# Side-chain swaps in a minibinder for an amoebozoan FERM domain protein

The starting design is an 82-residue helical minibinder that lays its first two helices against a FERM domain-containing protein from Amoebozoa.

Target sequence: MAALVLRIKFPPTYPLIYKTLRIDANLTVHEAVLFIAETLNIPNDAGIGLYLPDEKRWLDDNSLLNTYESLQDVEHIEYKSRTGGGSAPSTRNTSDSSSCCIIL

Starting design: SPNLSEDERIDLRDAREDAYLNLEYYARHASSKAEYLRMAQTNKDFIVKNIPSHLRRFIVEEIIRRIFLLLGEFFLREMEQQ

The predicted pose of the binder on its target:
Amino acid sequence: MAALVLRIKFPPTYPLIYKTLRIDANLTVHEAVLFIAETLNIPNDAGIGLYLPDEKRWLDDNSLLNTYESLQDVEHIEYKSRTGGGSAPSTRNTSDSSSCCIIL
Amino acid sequence: SPNLSEDERIDLRDAREDAYLNLEYYARHASSKAEYLRMAQTNKDFIVKNIPSHLRRFIVEEIIRRIFLLLGEFFLREMEQQ
Repeated sequence: MAALVLRIKFPPTYPLIYKTLRIDANLTVHEAVLFIAETLNIPNDAGIGLYLPDEKRWLDDNSLLNTYESLQDVEHIEYKSRTGGGSAPSTRNTSDSSSCCIIL
Repeated sequence: SPNLSEDERIDLRDAREDAYLNLEYYARHASSKAEYLRMAQTNKDFIVKNIPSHLRRFIVEEIIRRIFLLLGEFFLREMEQQ
């Protein structure tokens, strides 16, 4: 299992919403972000990470993709900018801007 | 004509599924048929450039057919909203 097949969801401001890629499972999360950005020729500005929406958590940049068992079964992961870079996990997960910014 | 490997078949299937999901998103969220077509064309071009050139013709035709199928559905939704 050298590769994961991942559907990636991008923010609405990007030229696409979903893209499925085969990504080397032995990459770190940071290396996977770079691979996605290079492959699709899209921005990878500071703060871009990979987010698991079903588990409401960010993947750690320094962890290998293959350490996340759920990646084999998820419908998609999200490629987007982190908020509050490096801050503690927010206890406000249920209070994130869903009332104003999540409509679409 | 080129022989398709299993990886190429899987890549084409995944590209079709991505295109369908993206087109359905655009059909649901575009404010007009013209906006839908612009977003659909941009997405088609983006997906196609990420496919080996000898496979592009095949996937492009399927995506174009899907664009027009959903255009008909968008037209019906527009009539119901008006």

On helix 1, the binder's D7 and D11 form salt bridges with target R22, while E17 and D18 pair with target R7. D14, D18, L21 and N22 follow the target's Y18–T20 strand, with D18 and N22 hydrogen-bonding to its backbone. Binder Y25 and Y26 rest against target I17. From helix 2, F46 reaches target P15, L16, L40 and I42.

All structures and outcomes here are computed predictions, not laboratory measurements. Each trial is compared with the parent, the best design up to that point.

## Trial 1: R66K and L70F

Swapping R to K at position 66 and L to F at position 70 is expected to enhance affinity. Both sit on helix 3, without lasting target contact before or after. Binder N43 gains a hydrogen bond to the backbone of target P15, so the benefit may be indirect. Both swaps carry forward.

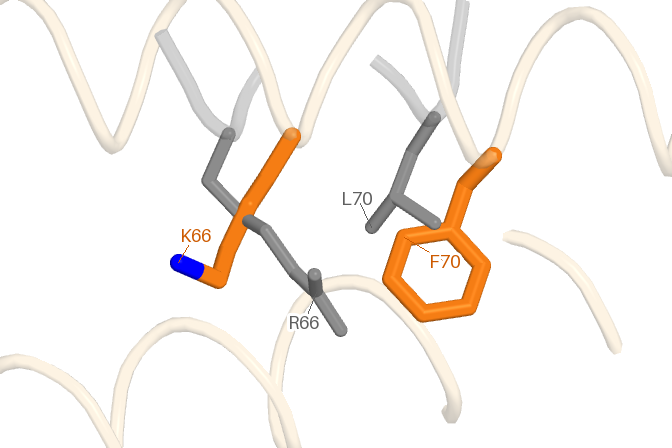
R66K and L70F, with old side chains gray and new ones orange; target residues, blue in close-ups, are too distant to appear. Only one of the repeated predictions is pictured each time, with dashes for its possible hydrogen bonds; a bond that most other predictions lack is treated as absent in the text.

## Trial 2: Y25T and Y26F

With Y to T at position 25 and Y to F at position 26, predicted binding is much weaker. Both tyrosines lie against target I17 in the parent, but the variant cannot be placed reliably. Losing the ring at 25 or the hydroxyl at 26 could be responsible. The parent stays.

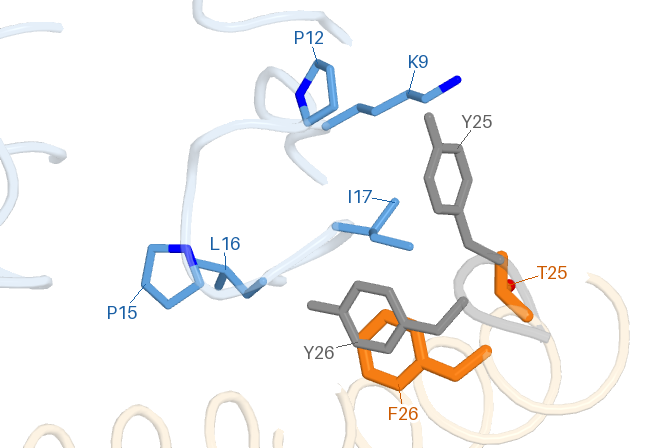
Y25T and Y26F near target P12, P15, L16 and I17.

## Trial 3: D11E and L21V

D to E at position 11, with L to V at position 21, is computed to be unfavorable. E11 lacks the aspartate's salt bridge to target R22. The shorter valine still touches target Y18 but no longer reaches R7, and binder D18 loses contact with both. Neither swap is kept.

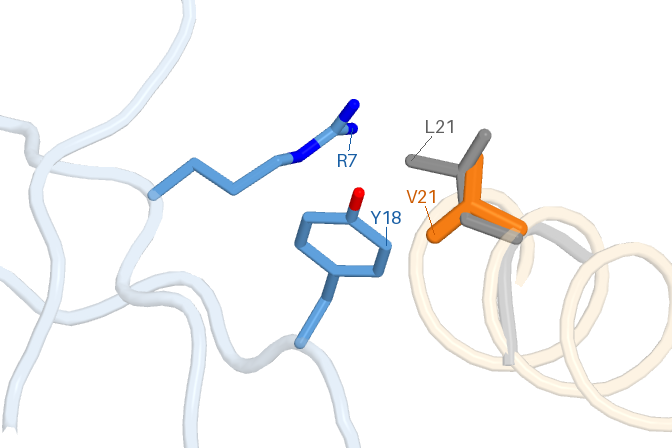
L21V beside target R7 and Y18.

## Trial 4: D14E and F46L

Changing D to E at position 14 and F to L at position 46 is expected to reduce affinity sharply. E14 keeps target T20 and adds a salt bridge to R22, but L46 retains only L16 from the phenylalanine's hydrophobic patch, and the binder shifts. Leucine probably covers too little of that surface. Both swaps are dropped.

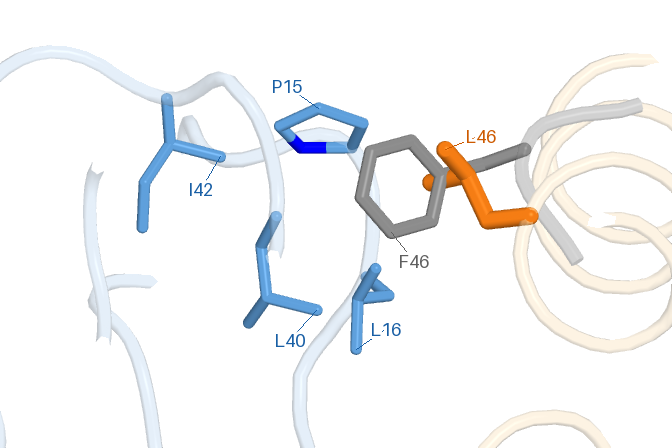
F46L with target P15, L16, L40 and I42.

## Trial 5: M39R and I47M

Predicted binding is stronger with M to R at position 39 and I to M at position 47, both on helix 2. Neither original residue holds a steady contact, nor does M47. The long, polar R39, however, hydrogen-bonds to the backbone of target P12, and binder N50 now meets target L40. These gains may outweigh D18's lost contacts with target R7 and Y18. This becomes the parent.

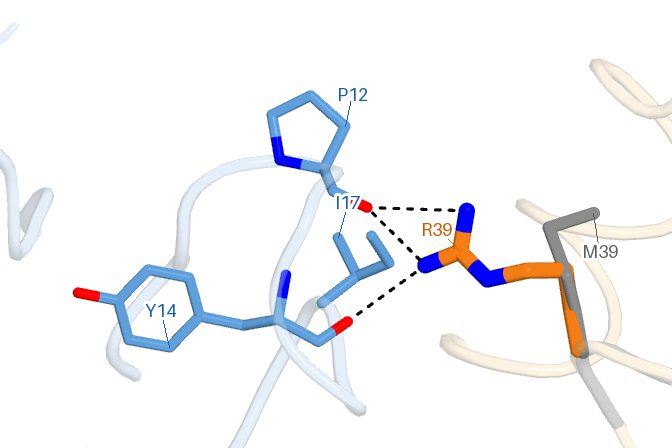
M39R near target P12, Y14 and I17, with the old binder overlaid on the new pose.

## Trial 6: D11E and R16I

D to E at position 11 and R to I at position 16 together are computed to be favorable. The binder shifts: position 11 trades target R22 for a salt bridge with K19, and binder D14 takes up R22, although binder R13 also comes near that like charge. Position 16 has no steady contact either way. D11E also appears in trial 3, so its effect may depend on the accompanying swaps. Both are carried forward.

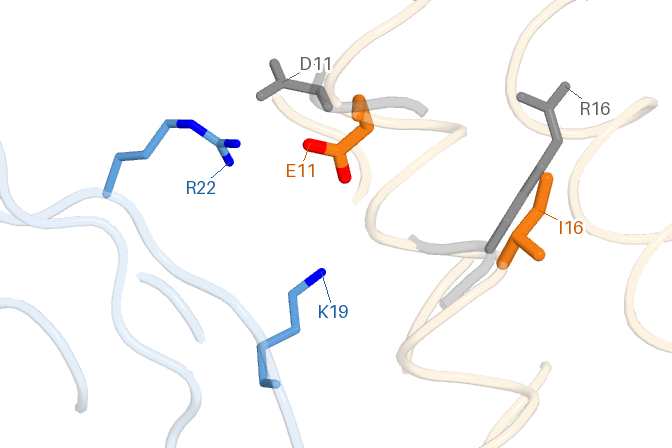
D11E and R16I with target K19 and R22.

## Trial 7: D14E and Y25F

Swapping D to E at position 14 and Y to F at position 25 is expected to reduce affinity. E14 preserves the contacts with target T20 and R22, and F25 adds P12 to I17. Elsewhere, binder D18 switches from target K19 to R7, and Y26 replaces N43 in bonding to the target's P15 backbone. These exchanges do not clearly explain the decline. The parent stands.

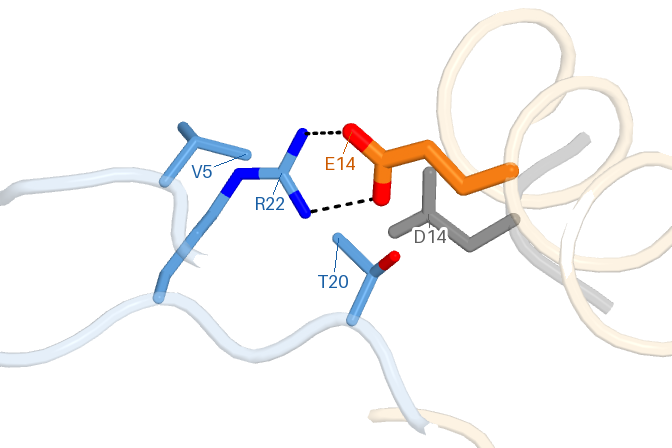
D14E beside target V5, T20 and R22.

## Trial 8: D14S and F46Y

Predicted binding is far weaker with D to S at position 14 and F to Y at position 46. Neutral serine keeps target T20 but gives up the R22 salt bridge. Y46 holds P15 and L16 while losing L40 and I42, perhaps because its hydroxyl suits that nonpolar surface poorly. Binder E11 and D18 also release target K19. The swaps are discarded.

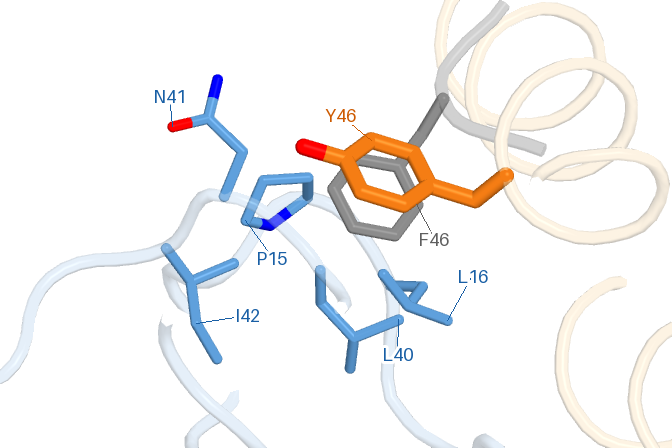
F46Y among target P15, L16, L40, N41 and I42.

## Trial 9: L21M and N50F

L to M at position 21, with N to F at position 50, is computed to be strongly unfavorable. M21 still meets target R7 and Y18, and F50 still meets L40. Binder M47 gains contact with target K19 as E11 loses it, but the contacts hardly account for so large a drop. Neither swap is retained.

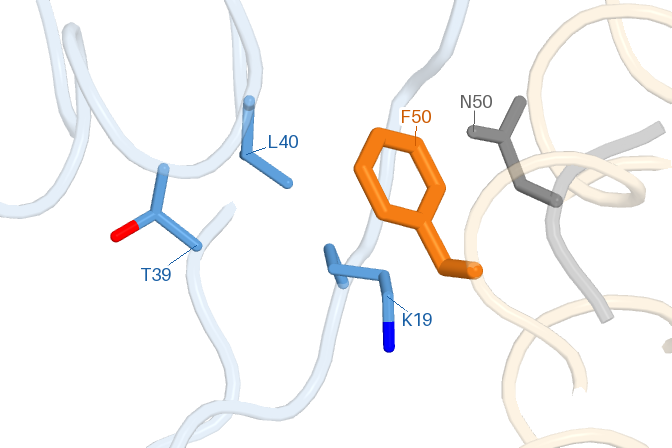
N50F near target K19, T39 and L40, with the old binder overlaid on the new pose.

## Trial 10: L21H and T42S

Changing L to H at position 21 and T to S at position 42 is expected to reduce affinity greatly. Histidine keeps target R7 and Y18 as neighbors, but puts a polar ring where an aliphatic side chain lay. Serine, lacking threonine's methyl, only grazes target P15. Either could loosen the fit, and the parent remains.

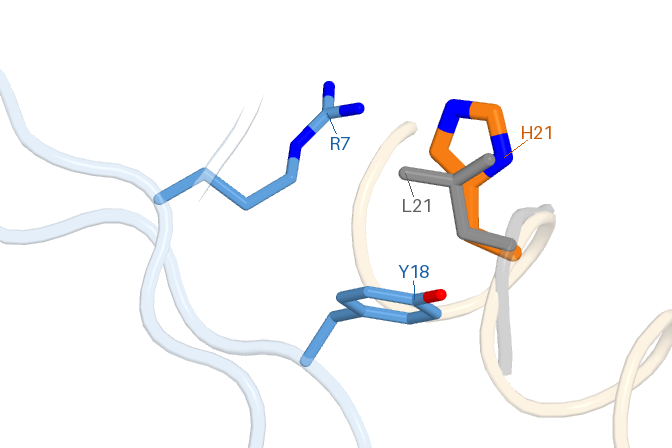
L21H against target R7 and Y18.

## Trial 11: E11I and E17Q

With E to I at position 11 and E to Q at position 17, predicted binding is weaker. Each swap removes a negative charge facing a basic target residue. I11 leaves K19, and Q17 merely brushes R7, so the lost salt bridges are the likely cause. Both swaps are set aside.

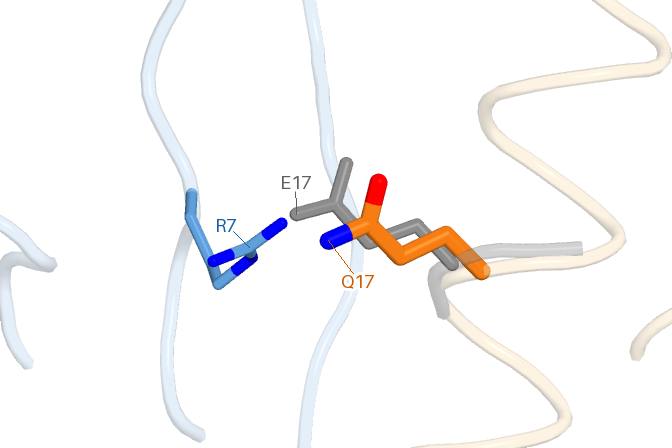
E17Q next to target R7.

## Trial 12: L21Y and N50D

L to Y at position 21 and N to D at position 50 are computed to be highly unfavorable together. The bulkier Y21 still touches target R7 and Y18, while the charged D50 leaves hydrophobic L40. Binder E11 and D18 both lose their salt bridges to target K19, which M47 now touches. The parent is unchanged.

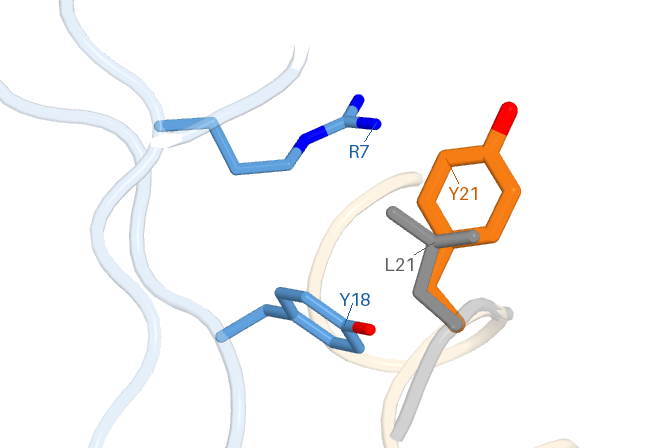
L21Y alongside target R7 and Y18.

## Trial 13: D14Q and F46Y

Swapping D to Q at position 14 and F to Y at position 46 makes predicted binding much weaker. Q14 stays on target T20 but has no charge to pair with R22. Y46 keeps P15 and L40, losing L16 and I42, and the salt bridges to target K19 disappear. As in trial 8, lost charge and reduced ring contact cannot be separated. Neither swap advances.

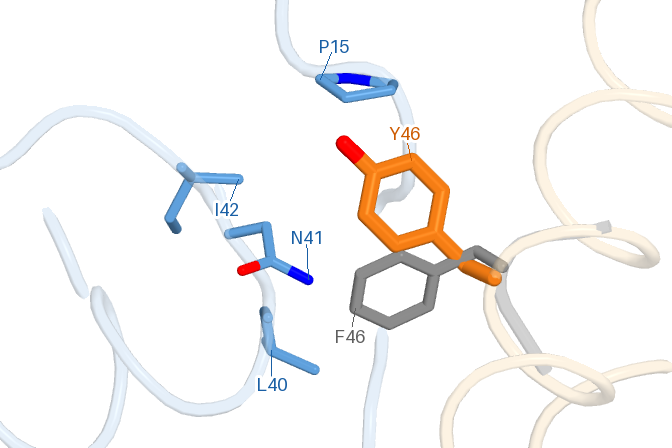
F46Y with target P15, L40, N41 and I42, the old binder overlaid on the new pose.

## Trial 14: Y25H and F46L

Y to H at position 25, with F to L at position 46, is expected to reduce affinity substantially. H25 maintains contact with target I17, but L46 falls short of L40 and I42. The binder shifts, breaking the salt bridges from its E11 and D14. The echo of trial 4 casts suspicion on the leucine. The parent is kept.

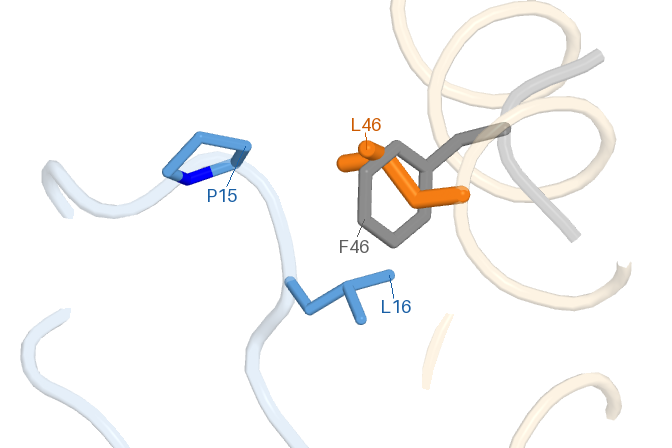
F46L near target P15 and L16, with the old binder overlaid on the new pose.

## Trial 15: N43D and F46M

The pairing of N to D at position 43 and F to M at position 46 is computed to be very unfavorable. Aspartate lacks asparagine's amide donor and loses the hydrogen bond to the target's P15 backbone. Flexible M46 reaches P15, L16 and L40 but misses I42. Binder E11 and D14 again lose their salt bridges, and the swaps are dropped.

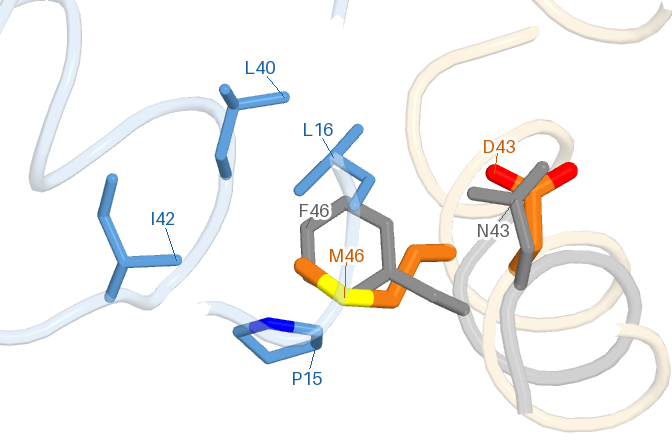
F46M and N43D with target P15, L16, L40 and I42.

## Trial 16: D18Q and Y25L

Predicted binding falls steeply with D to Q at position 18 and Y to L at position 25. In the parent, D18 pairs with target K19 and hydrogen-bonds to T20, including its backbone, while Y25 covers I17. The variant has no dependable placement, so removal of either the carboxylate or the ring may be to blame. The parent stays.

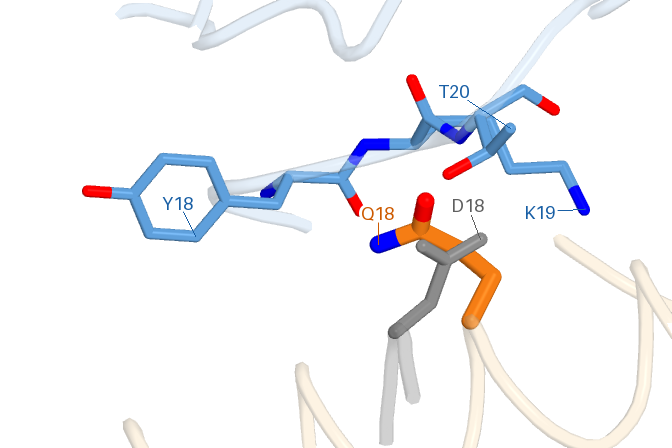
D18Q near target Y18, K19 and T20, with the variant overlaid on the parent's pose.

## Trial 17: E11D and Y25W

E to D at position 11 and Y to W at position 25 leave predicted binding essentially unchanged. The shorter D11 loses target K19, while the larger W25 spans P12 as well as I17. The effects may cancel, or both may be small. Neither swap is adopted.

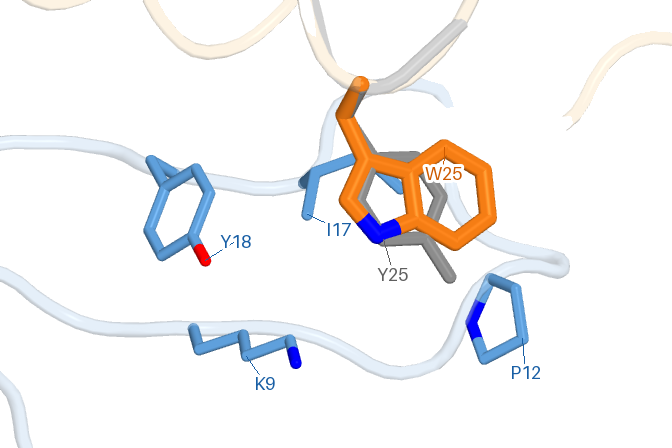
Y25W among target K9, P12, I17 and Y18, with the old binder overlaid on the new pose.

## Trial 18: E17A and N22L

Changing E to A at position 17 and N to L at position 22 is expected to reduce affinity severely. Alanine forfeits the salt bridge to target R7, and leucine's side chain cannot make asparagine's hydrogen bonds to the backbone of I17 and Y18. The binder docks differently, with L22 against target V5, R7 and T20, suggesting these polar contacts help set its position. The parent stands.

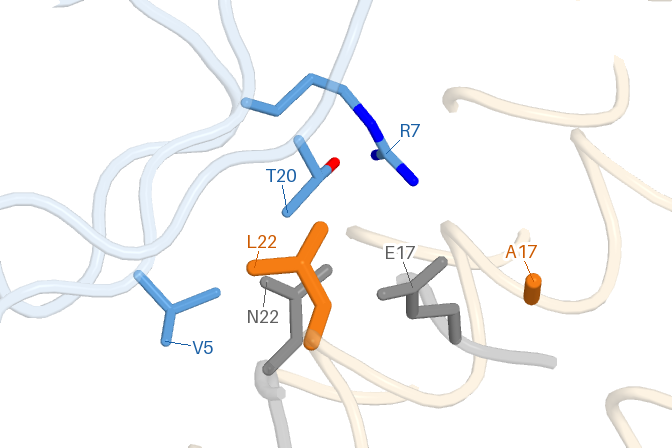
N22L and E17A with target V5, R7 and T20, the old binder overlaid on the new pose.

## The resulting design

The best design comes from trial 6 and carries D11E, R16I, M39R, I47M, R66K and L70F. Its interface is modelled with confidence, and its predicted binding is much stronger than that of the starting design.

Final sequence: SPNLSEDERIELRDAIEDAYLNLEYYARHASSKAEYLRRAQTNKDFMVKNIPSHLRRFIVEEIIRKIFLFLGEFFLREMEQQ

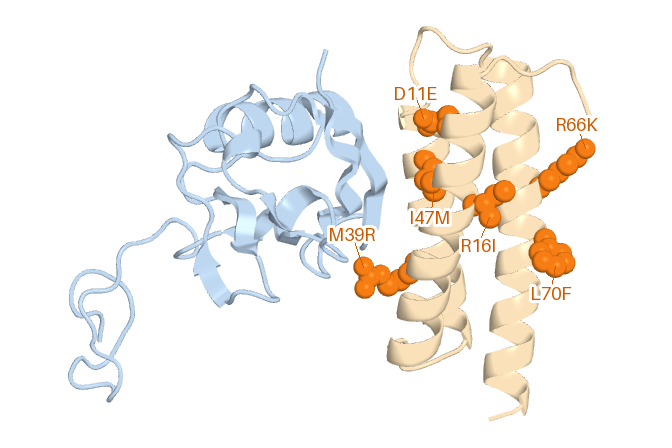
The final complex, with the target pale blue, the binder pale orange and side chains differing from the start as orange spheres.

## What this target wants

Every swap comes in a pair, so individual preferences are inferred. The predictions favor acidic residues along binder helix 1: D14 facing target R22, E17 facing R7, and D18 at K19 and T20. E11 adds a bridge to K19 but seems more negotiable. They also favor side chains that hydrogen-bond to exposed target backbone, with N22 at I17 and Y18, R39 at P12 and Y14, and N43 at P15.

For nonpolar contact, the predictions favor F46 across target P15, L16, L40 and I42, and L21 against R7 and Y18. Every variant replacing either is computed to be unfavorable. Tyrosines at 25 and 26 suit target I17, with tryptophan apparently tolerated at 25, while T42 and N50 border target P15 and L40.

The changes to avoid, on these predictions, are neutralizing the acids, removing the backbone-bonding amides, taking the aromatic ring from position 25, and replacing L21 or F46, even with similar side chains.